# Mutating a nanobody against a cupin type-2 domain-containing protein

Target, cupin type-2 domain-containing protein: MPVVRSSEGVTHEIHGARFVSYASPRVGSRELCAWRGEIPAGTKAPAHTVDREEVFHLLTGELLITLDGRTERVTAGDTVIIGSGATLAVENPTDRTATSWVTTSVGLTAELADGTRITPPWAN

Starting nanobody, numbered sequentially along the chain: QVQLVESGGGLVQPGGRLRLSCAASGFTNSIIIMQWYRQSPGTERELVAAIWIPTGYTDYGDSVKGRFTISRDNAKTTVYLEMNSLKPEDTATYYCSANDNRGTYWGRGTQVTVSS

This is the structural model for those sequences.
Amino acid sequence: MPVVRSSEGVTHEIHGARFVSYASPRVGSRELCAWRGEIPAGTKAPAHTVDREEVFHLLTGELLITLDGRTERVTAGDTVIIGSGATLAVENPTDRTATSWVTTSVGLTAELADGTRITPPWAN
Amino acid sequence: QVQLVESGGGLVQPGGRLRLSCAASGFTNSIIIMQWYRQSPGTERELVAAIWIPTGYTDYGDSVKGRFTISRDNAKTTVYLEMNSLKPEDTATYYCSANDNRGTYWGRGTQVTVSS
């Protein structure tokens, strides 16, 4: 299906955050997946390592993003390139939800702090 | 059809213990994560505990860390929340959620009241 309508996004609420999947193998994409992320006020997400490059574009709000130990403030309109193998941590220190658009390649897995590897459902 | 059925809620004194259960049925796809959330009237729902079903990896909300333990049964269709050292601020409706590759499903909730 070449057009995924805005009403067709698949919502995953996981660890307090919301991920709305619009493109994934489930709907026929073969190389890339994409989702809208909603990161609630006060979120302090645990660090994880991704095995695929991610392009993270902030649509609304403000975040602190730590990549491989280096923290940057990210505001609406900014784009973050998270290289394959990078360790990423995201914090929303504000009182408002932040929203983002994220694209990565199909087959993404994440490694959690204890070495556990997961396959995020919004990317498959 | 997918169902999540919570049980084990009730009235307990401060310092007490409860064990909540959430039984999942009707999933045709593999369950990836199961979670407990809670909500008091007039507040937003907050994460209590999460468990990634295939691996057993767990995480907790800050307010319950060290007091609550999430676990899964061997069949990986039921999760438990062991609640120790309960406080009045733990009073809430506790909701189970589960995810497969099609999204998040919610139970109806079970009430926990901590009062002397």
């Amino acid at each position: 299906m070449p057009v995924v309508r805005s009403s067709e996004g698949v919502t995953h609420e996981i660890h307090g955050a919301r991920f709305v999947s619009y493109a994934s193998p489930r709907v026929g994409s073969r190389e890339l997946c994409a989702w809208r992320g909603e990161i609630p006020a006060g979120t302090k997400a645990p660090a994880h390592t991704v095995d695929r490059e991610e392009v993270f574009h902030l649509l609304t709000g403000e975040l602190l993003i730590t990549l491989d130990g280096r923290t940057e403030r990210v505001t609406a309109g900014d784009t973050v390139i998270i290289g394959s193998g990078a360790t990423l941590a995201v914090e929303n220190p504000t009182d408002r939800t932040a929203t983002s658009w994220v694209t990565t390649s199909v087959g993404l897995t994440a490694e959690l702090a204890d070495g556990t590897r997961i396959t995020p459902p919004w990317a498959n | 059809q997918v169902q999540l059925v919570e049980s084990g809620g009730g009235l307990v004194q401060p310092g007490g213990r409860l064990r909540l259960s959430c039984a999942a049925s009707g999933f045709t796809n593999s369950i990836i994560i199961m979670q407990w959330y809670r909500q008091s009237p007039g507040t937003e729902r907050e994460l209590v505990a999460a468990i990634w079903i295939p691996t057993g990896y767990t995480d907790y909300g800050d307010s319950v860390k060290g007091r609550f333990t999430i676990s899964r049964d061997n069949a990986k269709t039921t999760v438990y929340l062991e609640m120790n050292s309960l406080k009045p601020e733990d009073t809430a409706t506790y909701y189970c959620s589960a995810n497969d590759n099609r999204g998040t499903y919610w139970g109806r909730g079970t009430q926990v009241t901590v009062s002397s």

The structures and binding effects described here were predicted by computation, not measured.

1. Y57K, in the nanobody's CDR2 loop, was predicted to bind much worse than the starting design, which remained the baseline. The tyrosine had rested against target residues L112, D114 and T116, whereas the mutant could not be placed reliably on the target. Although lysine could in principle pair with D114, its thin, flexible chain was probably a poor substitute for a broad aromatic ring.

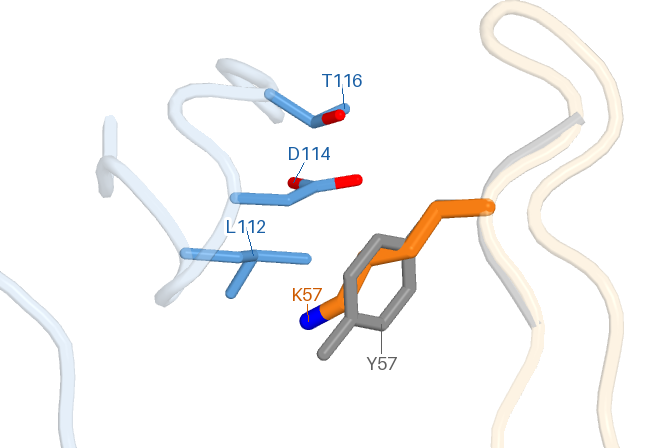
Y57K is overlaid on the baseline pose beside target L112, D114 and T116, with the old side chain gray, the new one orange and target residues blue. These views use one predicted model apiece and draw its polar contacts as dashes; the text follows the consensus of the predictions, so the two can differ.

2. D59E, also in CDR2, was predicted to impair binding severely. The aspartate had touched and hydrogen-bonded to target H15, and no dependable binding geometry emerged with glutamate. Because the charge was unchanged, the position of the carboxylate may have mattered, though there were no new contacts to confirm this.

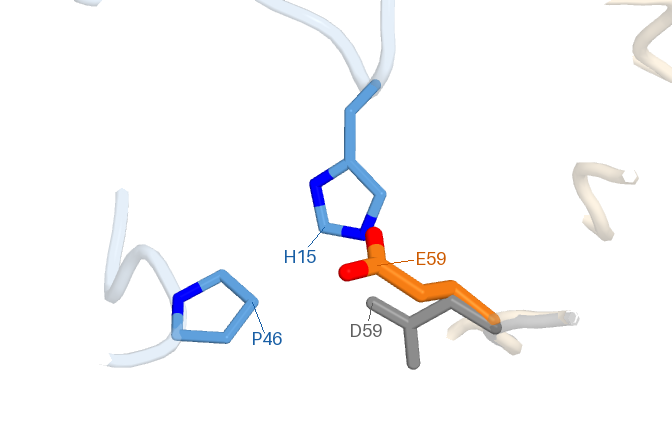
D59E is overlaid on the baseline pose near target H15 and P46.

3. Y57W+D59S was predicted to bind worse and was set aside. It enlarged the ring that had covered target L112, D114 and T116 and removed the carboxylate that had bonded to target H15. The mutant's placement was uncertain, so neither mutation could be singled out as the cause.

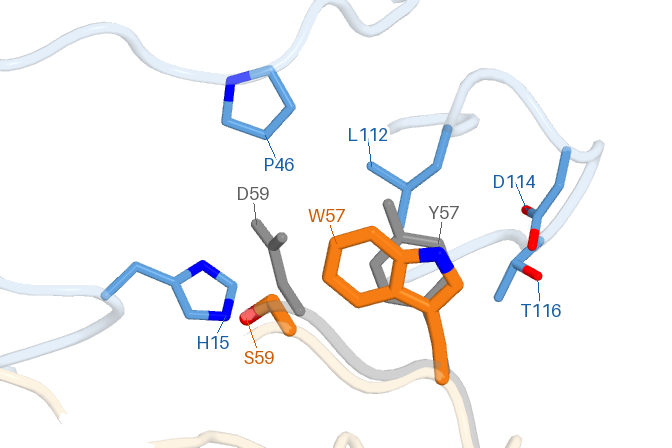
Y57W+D59S is shown with target H15, P46, L112, D114 and T116.

4. N99D, in CDR3, was predicted to improve binding greatly and became the baseline. Like the asparagine, the aspartate hydrogen-bonded to target H12, but it lay against target H12 and P121 instead of I14. Binder N101 also gained contact with P121, while binder I32 lost it. Since the two side chains are nearly the same size, a plausible explanation is that a charged acceptor made a better partner for this histidine.

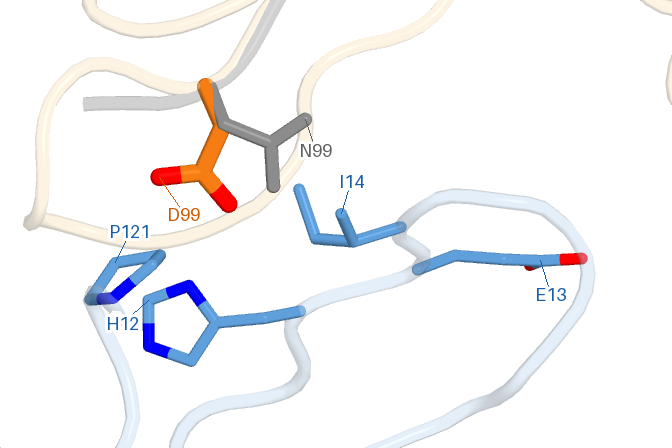
N99D is shown among target H12, E13, I14 and P121.

5. T55I+R102E, spanning CDR2 and CDR3, was predicted to impair binding relative to the new baseline. Isoleucine kept the threonine's contact with target T116. Binder R102 had been close to the similarly charged target R26, but glutamate formed no salt bridge there and only grazed target V10, H12 and R26. The charge reversal looked sensible chemically, and the contacts did not explain the setback.

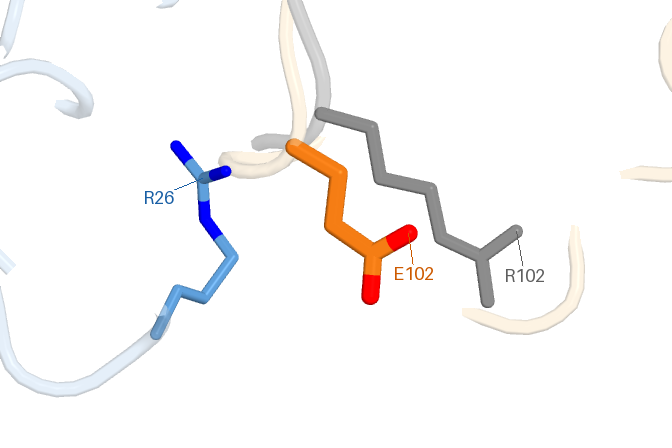
R102E is shown near target R26.

6. G103V, in CDR3, left predicted binding about the same and was not kept. Glycine had skimmed target V10, T11 and H12, and valine settled against V10. Binder I32, Y37 and W52 gained contacts, but binder Y57 lost target T116, and binder D99 and N101 lost target P121. These gains and losses may have cancelled out.

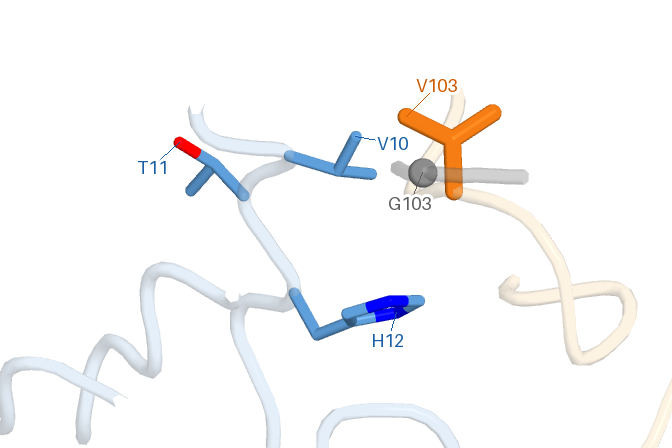
G103V is shown alongside target V10, T11 and H12.

7. The CDR3 mutant T104Y was predicted to bind much worse. Threonine had lain along a target strand, touching H12 and E13, bonding to the E13 backbone and sharing a main-chain hydrogen bond with T11. Tyrosine kept all but the T11 bond. Binder W106 also lost contact with E13, although binder I33 reached target P121. The bulky ring probably disturbed the close pairing of the two backbones.

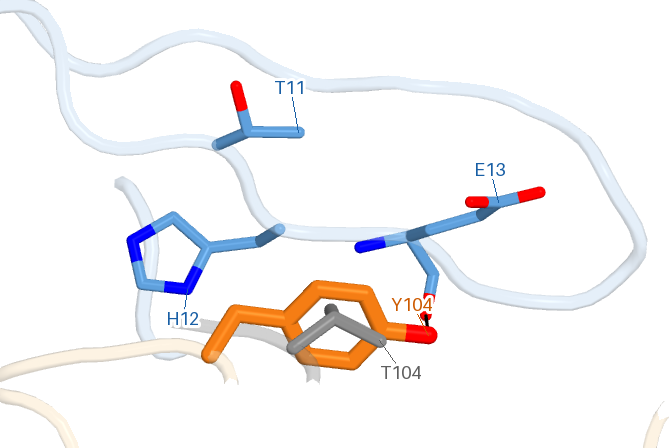
T104Y is shown against target T11, H12 and E13.

8. R102T made no appreciable difference to predicted binding, and the baseline stood. Threonine removed the positive charge near target R26 and only brushed target V10, H12 and R26. This suggested that the apparent repulsion between the arginines cost little, perhaps because such long side chains can bend apart.

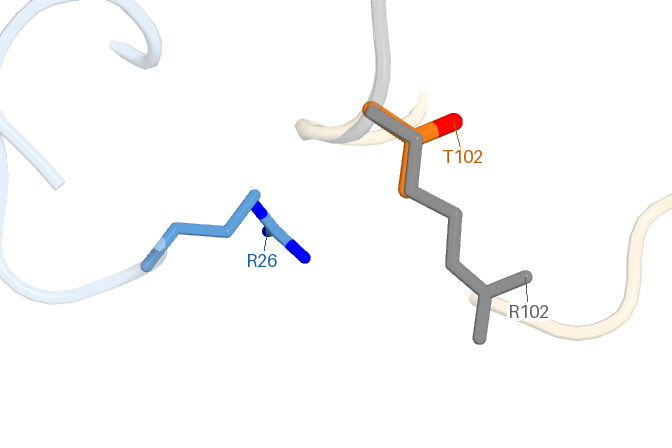
R102T is shown with target R26.

9. T55E+N101G was predicted to bind better, and both mutations joined N99D in the baseline. In CDR2, glutamate retained contact with target T116 and extended to I118. In CDR3, glycine gave up contact with target P121 but preserved the hydrogen bond to target R26, which came from the binder's backbone and needed no side chain. Binder Y37 also gained a bond to the backbone of target H15. Either the longer reach or a more flexible loop could have helped, but neither mutation was tested alone.

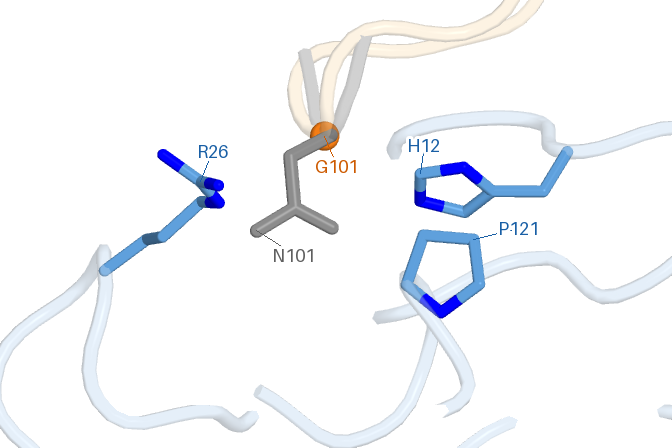
N101G is shown near target H12, R26 and P121.

10. With I32L+G103L, predicted binding was essentially unchanged, so neither mutation was retained. In CDR1, leucine made fuller contact with target P121 than isoleucine had, while the CDR3 leucine, like glycine, scarcely met target V10, T11 and H12. Among other shifts, binder W52 exchanged target P121 for H15, and binder E55 lost target I118. The mutations seemed to redistribute contacts without a net benefit.

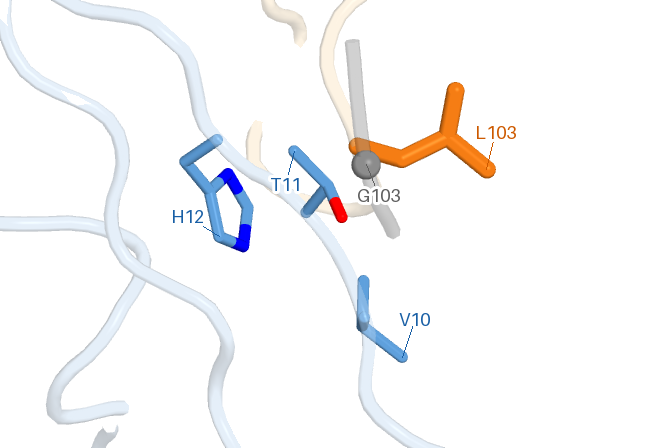
G103L is shown beside target V10, T11 and H12.

11. T58K+D59R, in CDR2, was predicted to improve binding and was carried forward as the baseline. Arginine touched and hydrogen-bonded to target H15, as aspartate had, and also reached target P46. Histidine can donate or accept a hydrogen bond, so it can partner either residue. Binder W52 gained packing and a hydrogen bond with H15, while binder Y37 lost its H15 bond and binder T104 lost contact with target H12. Position 58 had no consistent target contact before or after, making arginine the likelier contributor, although its effect was not isolated.

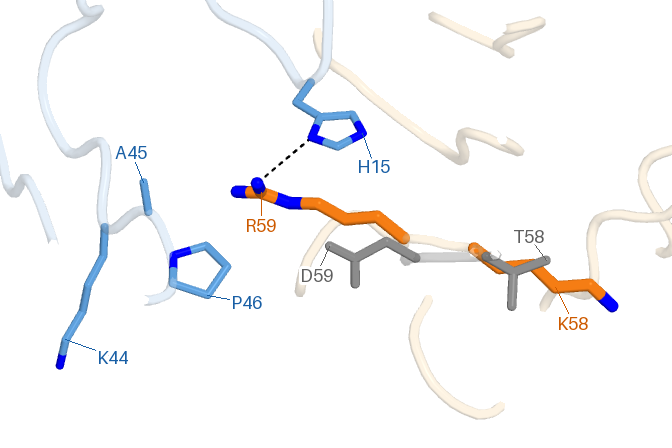
T58K+D59R is shown with target H15, K44, A45 and P46.

12. W52V+R59D, again in CDR2, was predicted to bind far worse. Tryptophan had spanned target H15, I118 and P121, whereas valine hardly reached I118. The restored aspartate hydrogen-bonded to H15 but lacked the arginine's packing against H15 and target P46. Binder D99 picked up target I14, but both mutations thinned the contact around H15, and this mutant could not separate their effects.

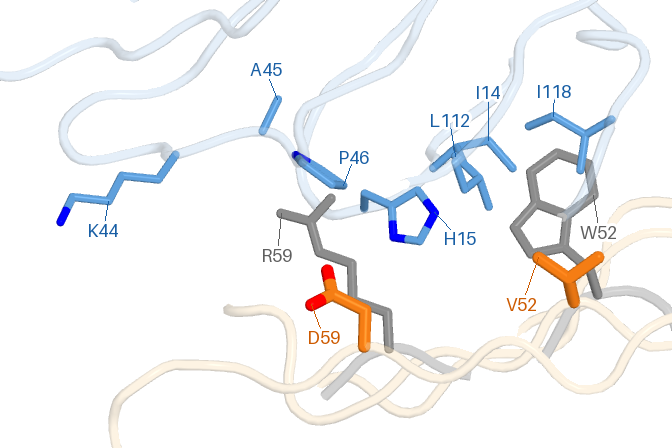
W52V+R59D is shown among target I14, H15, K44, A45, P46, L112 and I118.

13. R102P was predicted to impair binding sharply. The arginine had made only glancing contact with target V10, H12 and R26, yet the proline mutant had no reliable bound arrangement. Lost side-chain contacts could hardly account for that. More likely, proline's rigid backbone distorted CDR3 between binder G101 and T104, both of which hydrogen-bonded to the target.

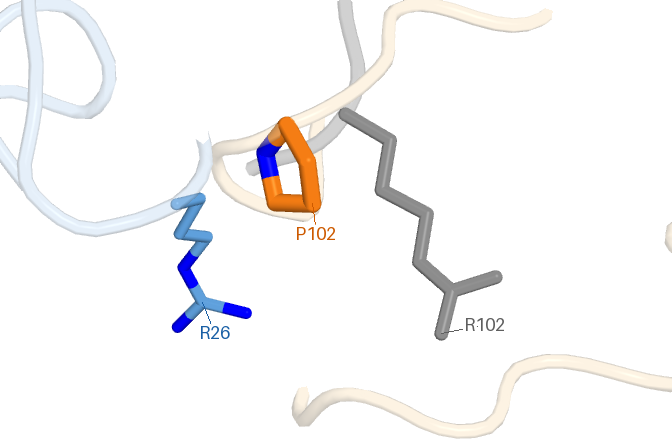
R102P is shown beside target R26.

14. T104D was predicted to bind worse than the baseline. Aspartate preserved the hydrogen bonds to the backbones of target T11 and E13, but its packing moved from E13 to T11. It also placed a negative charge near the E13 carboxylate, and that repulsion was a likely cause of the decline.

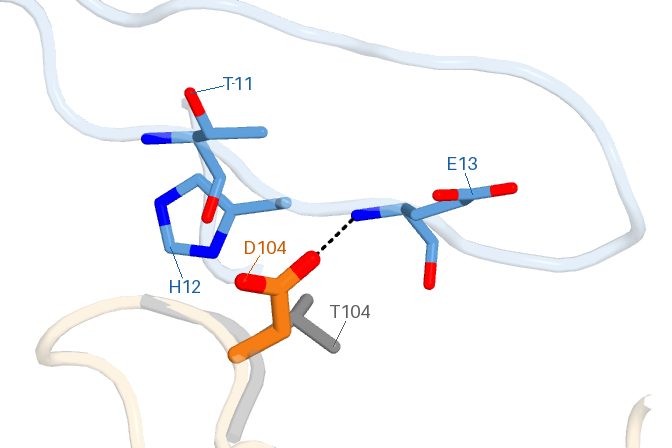
T104D is shown alongside target T11, H12 and E13.

15. I33V+T104P was predicted to bind much worse, and its position on the target could not be established. In CDR1, valine shortened a side chain that had leaned on target I14. In CDR3, proline removed the hydroxyl and backbone amide hydrogen from a residue that had bonded to target T11 and E13. Proline was the stronger suspect on chemical grounds, but I33V may have contributed.

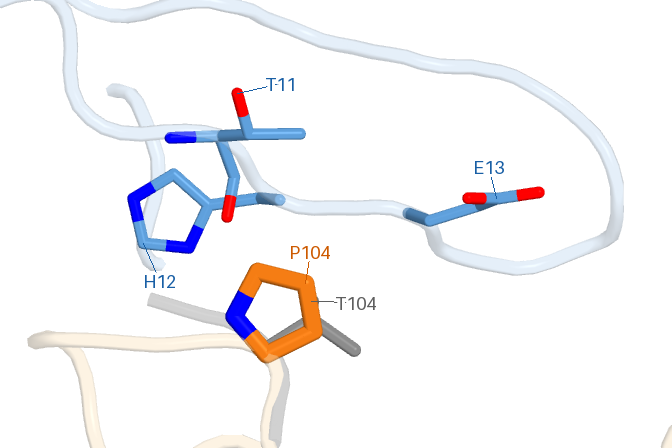
T104P is overlaid on the baseline pose next to target T11, H12 and E13.

16. W52V alone was predicted to impair binding greatly. Valine lost the tryptophan's hydrogen bond to target H15 and its broad contact with H15, I118 and P121, only grazing the first two. Binder R59 shifted its bond to the H15 backbone, and binder T104 lost its packing against target E13. New contacts from binder I32 and I33 did not compensate. Removing the large ring was therefore damaging even with R59 present, probably because valine could not bridge these separate stretches of the target.

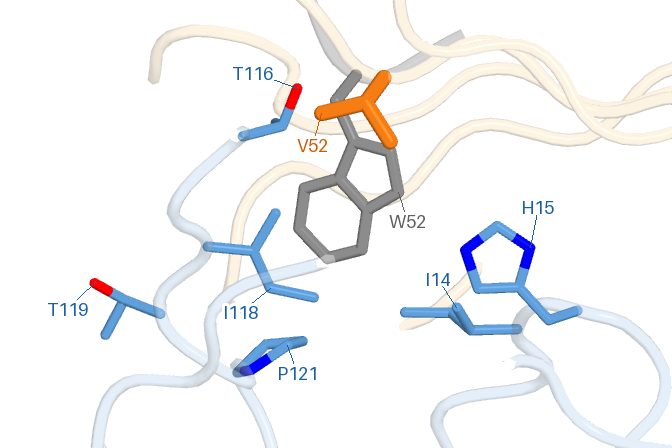
W52V is shown among target I14, H15, T116, I118, T119 and P121.

The best design overall was mutant 11, which carried T55E+T58K+D59R+N99D+N101G. It had a confidently modelled interface and was predicted to bind far better than the starting nanobody.

Final sequence: QVQLVESGGGLVQPGGRLRLSCAASGFTNSIIIMQWYRQSPGTERELVAAIWIPEGYKRYGDSVKGRFTISRDNAKTTVYLEMNSLKPEDTATYYCSADDGRGTYWGRGTQVTVSS

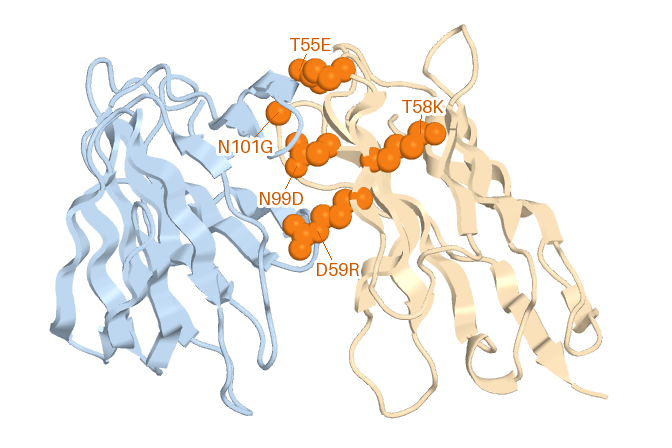
The final complex is shown with the target pale blue, the binder pale orange and the side chains that differ from the start as orange spheres.

The predictions favored a binder that followed the target from T11 to G16 while covering the patch from L112 to P121. In CDR3, that meant aspartate at 99 facing target H12 and a small, neutral threonine at 104 pairing with the target strand. In CDR2, it meant aromatic side chains, with W52 bridging target H15, I118 and P121 and Y57 covering target L112, D114 and T116. Longer side chains reaching target I118 and P46, binder E55 and R59, were also favored, though only shown to help alongside N101G and T58K respectively. Binder I33, Q35, Y37, L47 and W106 lined target E13 to G16, and binder R45 formed a salt bridge with E13, but none was tested individually.

The predictions argued against valine at 52, lysine at 57, glutamate at 59, a bulky or acidic residue at 104, and proline at 102. They showed no benefit from simply removing the charge at 102 or adding hydrophobic bulk at 103.